The target was a DUF86 domain-containing protein from Cyanophyceae.

Target sequence: MNRDKSSLLDIFNAANRVLQFAKGMDKSVLATNEEKQSAILYQIIIIGEATKRLSPEFRSQYPEIPWKDIAGMRDILVHQYDKINATTLWDVVEKDIPELLELLNCLFPDFR

Starting nanobody binder, numbered sequentially along the chain like the target: EVQLVESGGGLVQAGGSLRLSCVASGINLEDNTLAWYRQPPGNERDWVATIGEYWKYYADSVKGRFTVSRDNAKNTLYLQMNSLEPEDTATYYCWDNDNKIWGQGTLVTVSS

All structures and effects on binding described here were computed, so they are plausible estimates rather than measurements.

## Mutant 1

Predicted binding, given Asp31→Ser/Tyr58→Phe, stayed about level with the starting design, which remained the reference. In the binder's CDR1, Ser31 kept the backbone hydrogen bond that Asp31 had made to target Lys68, but no longer packed against it. In CDR2, Phe58 grazed target Thr87 just as the tyrosine had. Neither the carboxylate nor the phenolic hydroxyl seemed essential.

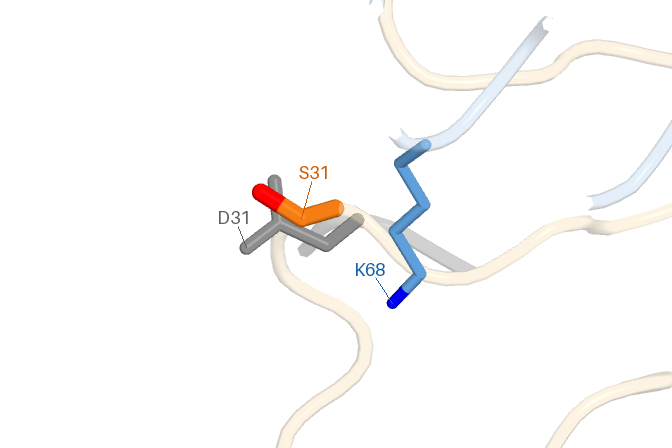
Asp31→Ser beside target Lys68, with the old side chain in gray, the new one in orange and the target in blue. Throughout, dashed lines are the polar contacts of just the one model drawn; the text counts only contacts that most of the models share.

## Mutant 2

The predicted effect of Asp31→Asn/Tyr57→Asp, judged against the reference, was a large reduction in binding. The mutant could not be placed reliably on the target. The binder's Tyr57, in CDR2, had lain against target Ile76, Thr88, Asp91, Val92 and Asp96 and hydrogen-bonded to Asp96. Aspartate would remove that broad ring and put a negative charge near two others, a likely cause, though Asn31 may have contributed.

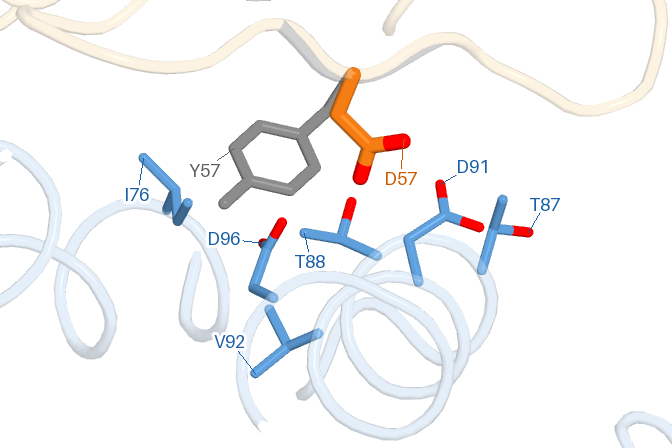
Tyr57→Asp, overlaid on the reference pose, with target Ile76, Thr88, Asp91, Val92 and Asp96.

## Mutant 3

Asn32→Asp/Trp55→Arg severely compromised modelled affinity, and no dependable pose emerged. The binder's Asn32 had only brushed target Lys68, whereas Trp55 in CDR2 had packed against target Pro66, Asp69, Ile70, Met73 and Asp96, with a backbone hydrogen bond to Asp69. Arginine might suit the acidic residues, but its flexible, charged side chain was probably a poor substitute for an indole against the nonpolar ones.

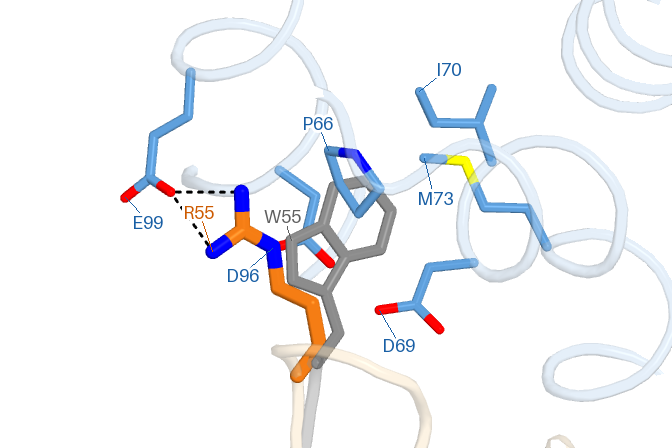
Trp55→Arg with target Pro66, Asp69, Ile70, Met73, Asp96 and Glu99.

## Mutant 4

Trp55→Tyr/Tyr57→Ser, compared with the reference, was predicted to reduce affinity sharply. The binding mode became uncertain. Tyrosine kept an aromatic ring at binder position 55, though a smaller one, while serine was too short to span the surface Tyr57 had covered. Both of the binder's broadest contacts were altered at once, so their contributions could not be separated.

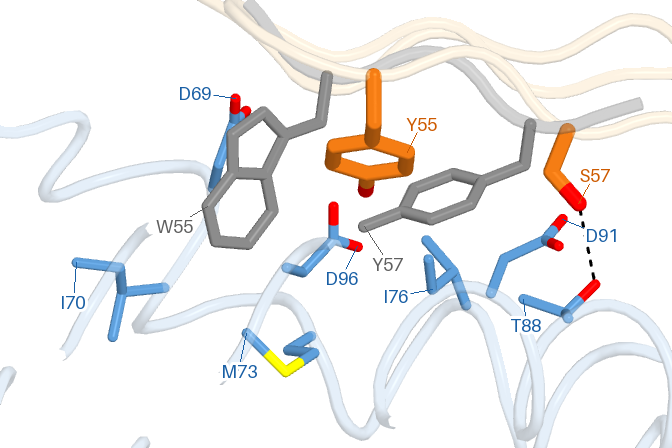
Trp55→Tyr/Tyr57→Ser with target Asp69, Ile70, Met73, Ile76, Thr88, Asp91 and Asp96.

## Mutant 5

With Trp55→His/Tyr57→Gly, the binder was predicted to bind far less tightly, again without a trustworthy pose. Histidine offered a small, polar ring in place of the indole, and glycine left no side chain to meet target Ile76 and Val92. Loss of buried surface was the likely explanation.

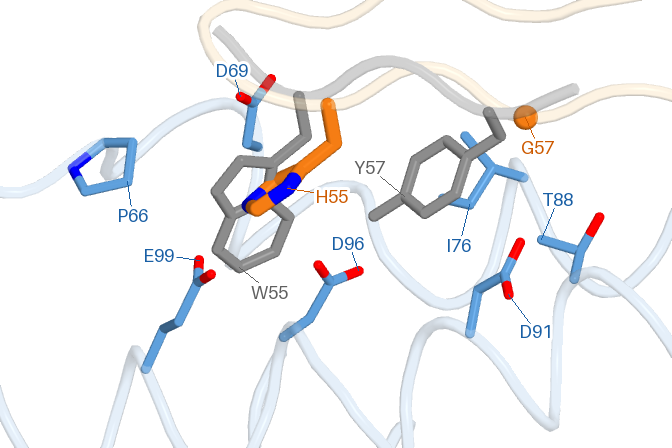
Trp55→His/Tyr57→Gly with target Pro66, Asp69, Ile76, Thr88, Asp91 and Asp96.

## Mutant 6

In predicted binding, the Asp31→Ser/Asn97→Thr variant was essentially unchanged, and the reference stood. Binder Ser31 again retained the backbone hydrogen bond to target Lys68 without the packing. In CDR3, Asn97 had made only glancing contact with target Asp75, and threonine made no lasting contact, so there was apparently little to lose.

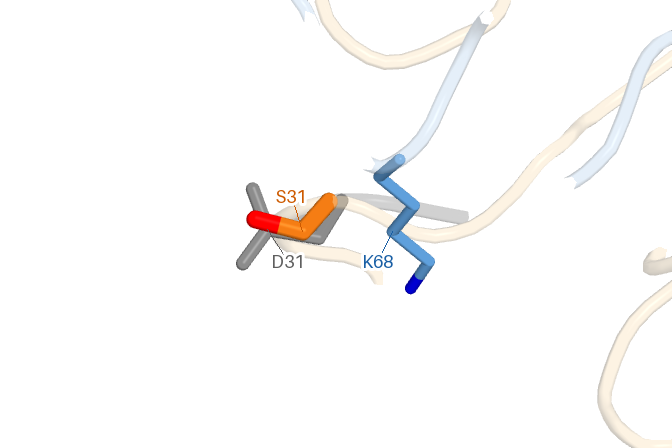
Asp31→Ser next to target Lys68.

## Mutant 7

Predicted binding rose with Asn32→Tyr/Thr33→Ile, and this mutant became the reference. In CDR1, Thr33 had scarcely reached target Ile76, but Ile33 packed against Gly72, Asp75 and Ile76 on a target helix. A larger, nonpolar side chain plausibly suited the space between that glycine and isoleucine. Binder Tyr32 made no consistent contact at this stage, so the contacts pointed to Ile33, although neither edit was tested alone.

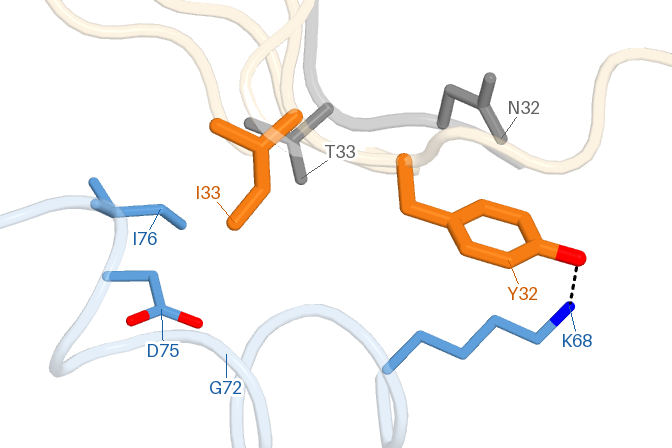
Asn32→Tyr/Thr33→Ile with target Lys68, Gly72, Asp75 and Ile76.

## Mutant 8

The effect of Glu53→Leu/Asn97→Ile on computed binding was a reduction, and the pair was not kept. Leu53 in CDR2 preserved the glutamate's packing on target Lys68 and its backbone hydrogen bond to target Asp69. Binder Ile97 now packed on target Asp75, and binder Asp31 gained a backbone hydrogen bond to Lys68. These contacts did not explain the decline, though setting a nonpolar group against a carboxylate may have been costly.

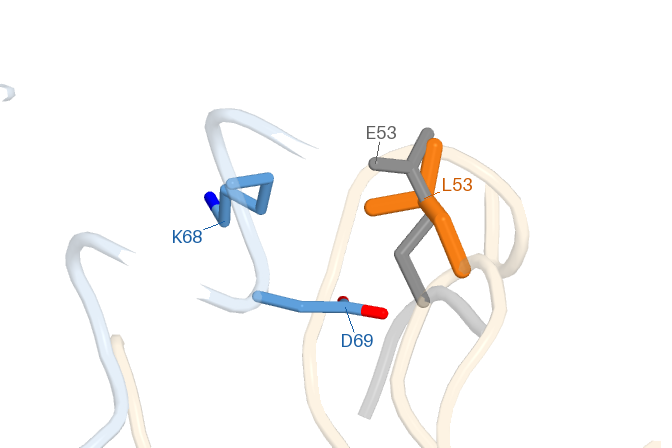
Glu53→Leu with target Lys68 and Asp69.

## Mutant 9

Gly52→Ala/Glu53→Leu boosted predicted affinity, and both edits joined the reference. In CDR2, Gly52 had merely skimmed target Asp69, whereas the methyl group of Ala52 packed on target Ile76. Leu53 again kept the glutamate's contacts. Elsewhere in the binder, Tyr54 gained packing on Asp69, and Asn97 hydrogen-bonded to the backbone of target Asp75. Since Leu53 had also appeared in mutant 8, the difference lay in adding Ala52, keeping Asn97, or both.

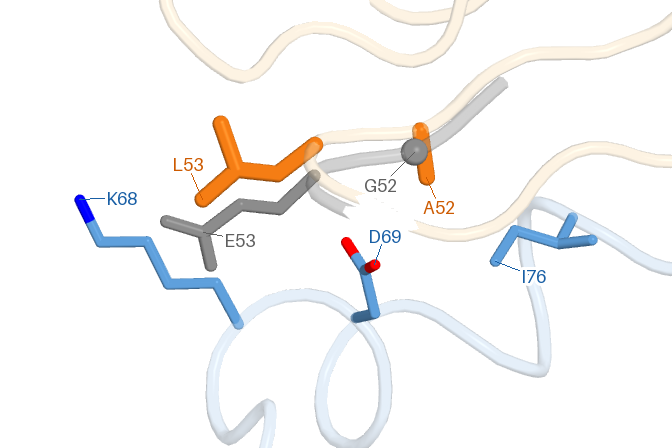
Gly52→Ala/Glu53→Leu with target Lys68, Asp69 and Ile76.

## Mutant 10

Asp31→Asn/Tyr54→Trp was predicted to reduce affinity greatly relative to the reference, and gave no credible pose. Binder Asp31 had by now formed a salt bridge with target Lys68, which neutral asparagine could not maintain. Binder Tyr54 had packed on target Asp69 and made a backbone hydrogen bond to it, and tryptophan may have been too bulky there. Either edit could have been responsible.

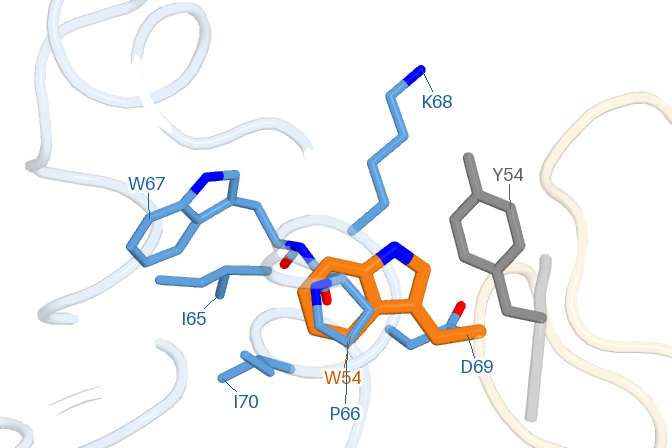
Tyr54→Trp, overlaid on the reference pose, with the target stretch from Ile65 to Ile70.

## Mutant 11

With Tyr57→Pro/Tyr58→Arg, the modelled binder appeared to hold the target much less tightly, and its placement was unreliable. Proline removed the ring and the hydroxyl that had engaged target Asp96 and its neighbours, and it could also have distorted the CDR2 backbone. Binder Tyr58 had been only marginally in touch with target Thr87, making position 57 the stronger suspect.

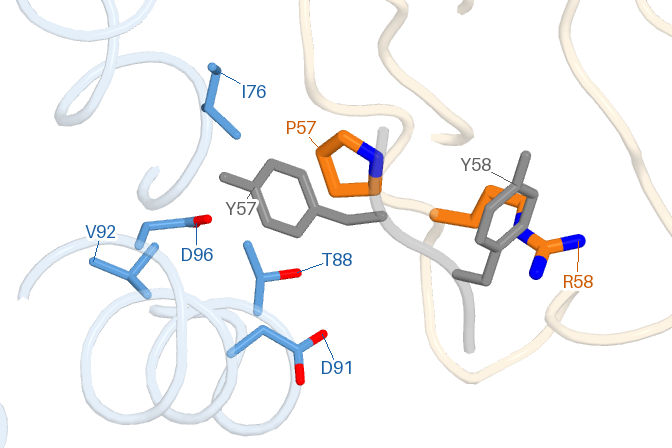
Tyr57→Pro/Tyr58→Arg with target Ile76, Thr88, Asp91, Val92 and Asp96.

## Mutant 12

The Ala52→Gly/Leu53→Asn variant was heavily impaired in predicted binding. Binder Gly52 lost the packing on target Ile76, and Asn53 kept the backbone hydrogen bond to target Asp69 but not the packing on Lys68. Binder Thr50 picked up Ile76 and Asp60 hydrogen-bonded to target Thr87. However, binder Ile33 and Asn97 lost their hold on target Asp75, and framework Trp47 left Thr87. Trimming two side chains seemed to have shifted the wider interface.

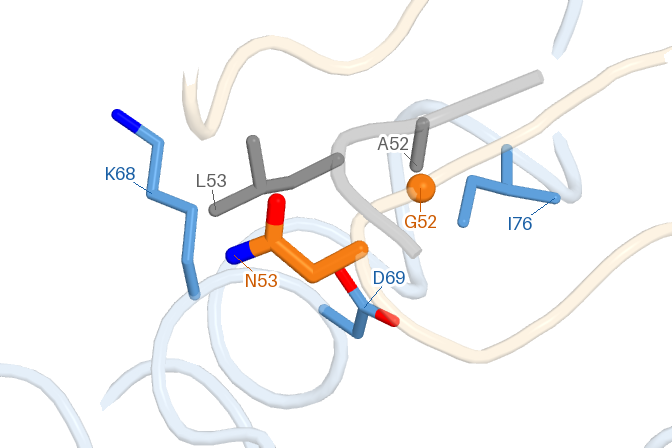
Ala52→Gly/Leu53→Asn with target Lys68, Asp69 and Ile76.

## Mutant 13

Given Leu53→Lys/Tyr58→His, predicted binding dropped steeply. Binder Lys53 kept the backbone hydrogen bond to target Asp69 but stopped packing on target Lys68, perhaps through charge repulsion. Binder His58 still only grazed target Thr87. Binder Asp31 lost its packing and salt bridge with Lys68, and Ile33 lost target Asp75. New contacts from binder Asp98 to Lys68 and Asp60 to Thr87 apparently did not compensate.

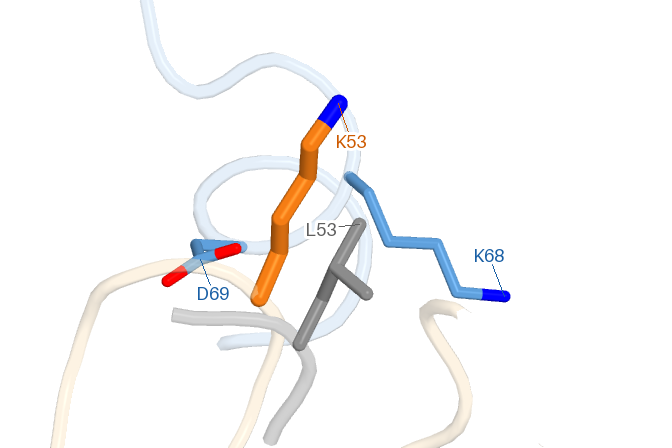
Leu53→Lys with target Lys68 and Asp69.

## Mutant 14

The predicted effect of Asp31→Ser/Leu34→Phe was an improvement in binding, making this the new reference. The edited CDR1 residues' contacts did not account for it: Ser31 gave up the packing and salt bridge with target Lys68, and neither leucine nor phenylalanine at position 34 steadily touched the target. Binder Tyr32, however, now packed on Lys68 and hydrogen-bonded to its backbone. The pair may have acted indirectly by reshaping the loop.

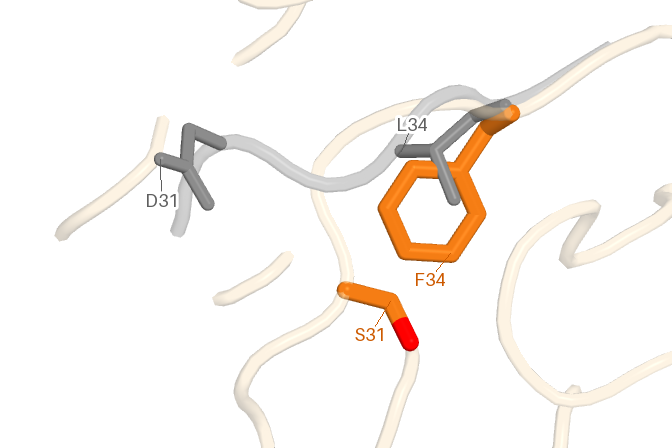
Asp31→Ser/Leu34→Phe, with the previous binder overlaid on the new pose and no target residue near enough to draw.

## Mutant 15

Tyr32→Glu/Tyr57→Asn badly compromised computed affinity and left the pose in doubt. Glutamate might have paired with target Lys68, but it replaced a ring that already packed there. Asparagine at binder position 57 could still form hydrogen bonds, yet lacked tyrosine's reach and flat surface for target Ile76 and Val92.

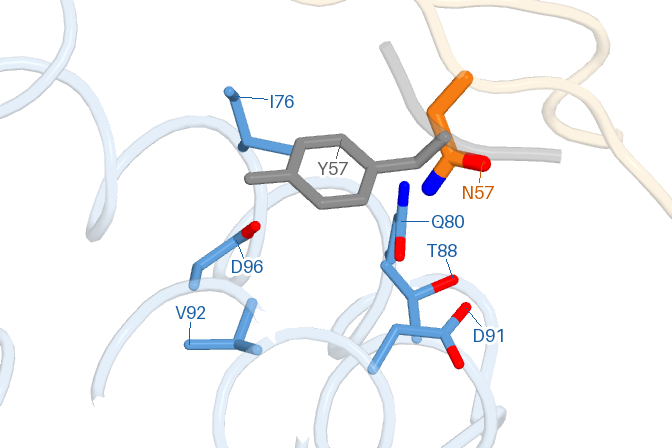
Tyr57→Asn with target Ile76, Gln80, Thr88, Asp91, Val92 and Asp96.

## Mutant 16

Tyr32→Asp/Trp55→Phe, set against the reference, was predicted to weaken binding greatly. No convincing pose was found. Aspartate removed the binder's ring from target Lys68. Phenylalanine kept position 55 aromatic and nonpolar, but offered less surface to target Pro66, Ile70 and Met73.

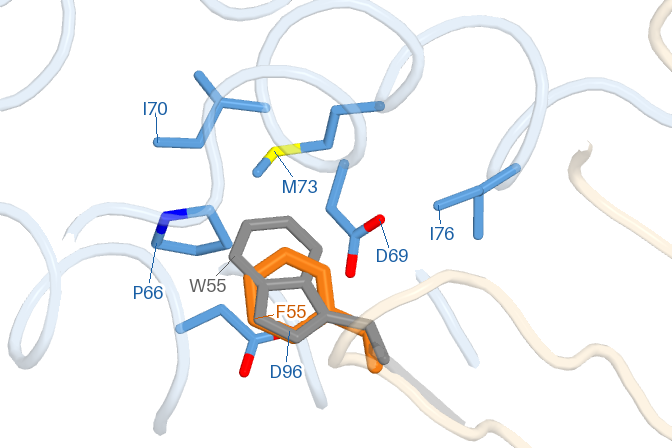
Trp55→Phe with target Pro66, Asp69, Ile70, Met73, Ile76 and Asp96.

## Mutant 17

With Tyr32→Asp/Leu53→Asn, the binder was predicted to bind less tightly. Asp32 lost the tyrosine's packing and hydrogen bond with target Lys68 and formed no salt bridge in return. Binder Asn53 this time kept both of leucine's contacts. The milder decline suggested that Asp32 alone had not caused the severe loss in mutant 16, further implicating the removal of Trp55.

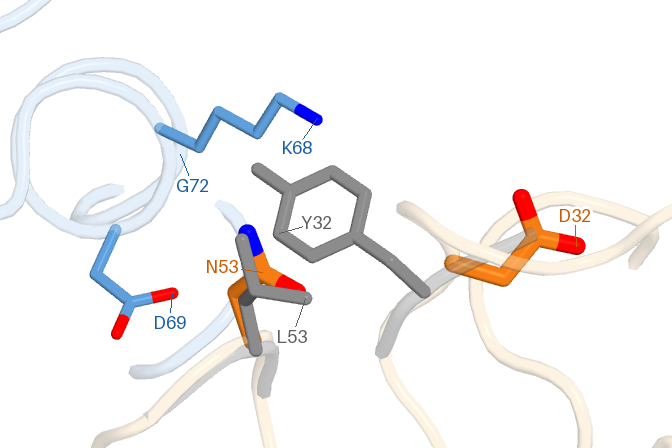
Tyr32→Asp/Leu53→Asn with target Lys68, Asp69 and Gly72.

## Mutant 18

Predicted binding of the Leu53→Ile/Tyr54→His variant was about unchanged, so the reference was retained. Binder Ile53 packed on target Lys68, His54 packed on target Pro66 and Asp69, and both kept their backbone hydrogen bonds to Asp69. A similar aliphatic group and a smaller ring seemed sufficient here.

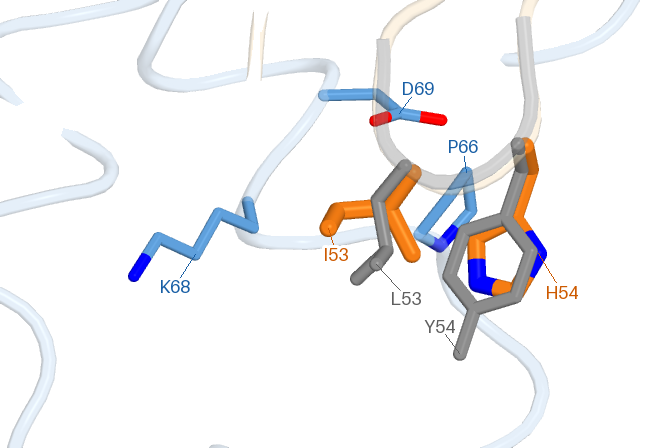
Leu53→Ile/Tyr54→His with target Pro66, Lys68 and Asp69.

## Mutant 19

Modelled binding fell sharply with Ile33→Arg/Ala52→Gly. Binder Arg33 still packed on target Asp75 and Ile76, and added a salt bridge to Asp75 and a hydrogen bond to the backbone of target Gly72. Binder Gly52 lost Ile76, which Thr50 contacted instead, as in mutant 12. That shared reversion suggested the alanine's methyl group mattered, although the cost of partly burying arginine could also have outweighed its new bonds.

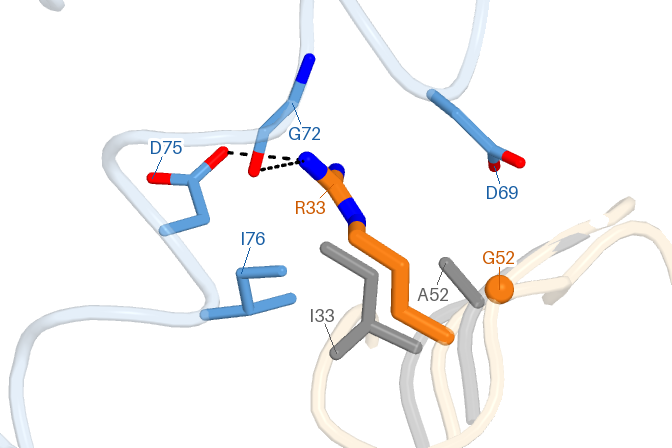
Ile33→Arg/Ala52→Gly with target Asp69, Gly72, Asp75 and Ile76.

## The final design

Mutant 14 was the best overall, with a confidently modelled interface and predicted binding far better than the start. It carried Asp31→Ser/Asn32→Tyr/Thr33→Ile/Leu34→Phe/Gly52→Ala/Glu53→Leu.

Final sequence: EVQLVESGGGLVQAGGSLRLSCVASGINLESYIFAWYRQPPGNERDWVATIALYWKYYADSVKGRFTVSRDNAKNTLYLQMNSLEPEDTATYYCWDNDNKIWGQGTLVTVSS

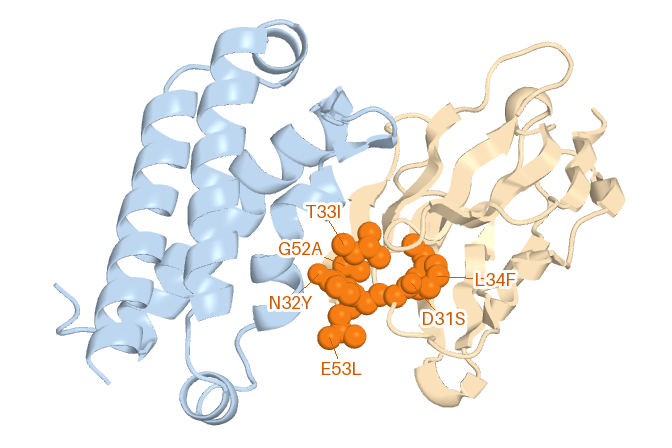
The final complex, with the target in pale blue, the binder in pale orange and side chains differing from the start as orange spheres.

The predictions favored two large aromatics in the binder's CDR2: Trp55 against target Pro66, Ile70 and Met73, and Tyr57 across target Ile76 and Val92, hydrogen-bonded to Asp96. Every mutant that replaced either fared far worse. They also favored nonpolar packing on target Ile76 from binder Ile33 and Ala52, and the Tyr32 ring against target Lys68. Binder positions 53 and 54 supplied backbone hydrogen bonds to target Asp69, and worked with leucine or isoleucine and with tyrosine or histidine, respectively.

The binder's framework completed the modelled interface: Tyr37, Trp47 and Trp102 engaged target His79, Asn85, Thr87 and Gln80, while Asp60 and Lys63 formed salt bridges with target Lys27 and Asp91. In CDR3, Asn97 hydrogen-bonded to the backbone of target Asp75.

Because edits came in pairs, individual effects remained inferences. Still, the predictions argued against shrinking binder residues 55 or 57, returning 52 to glycine, enlarging 54, or trading packing side chains at 32, 33 and 53 for charged ones, even where an opposite charge lay nearby on the target.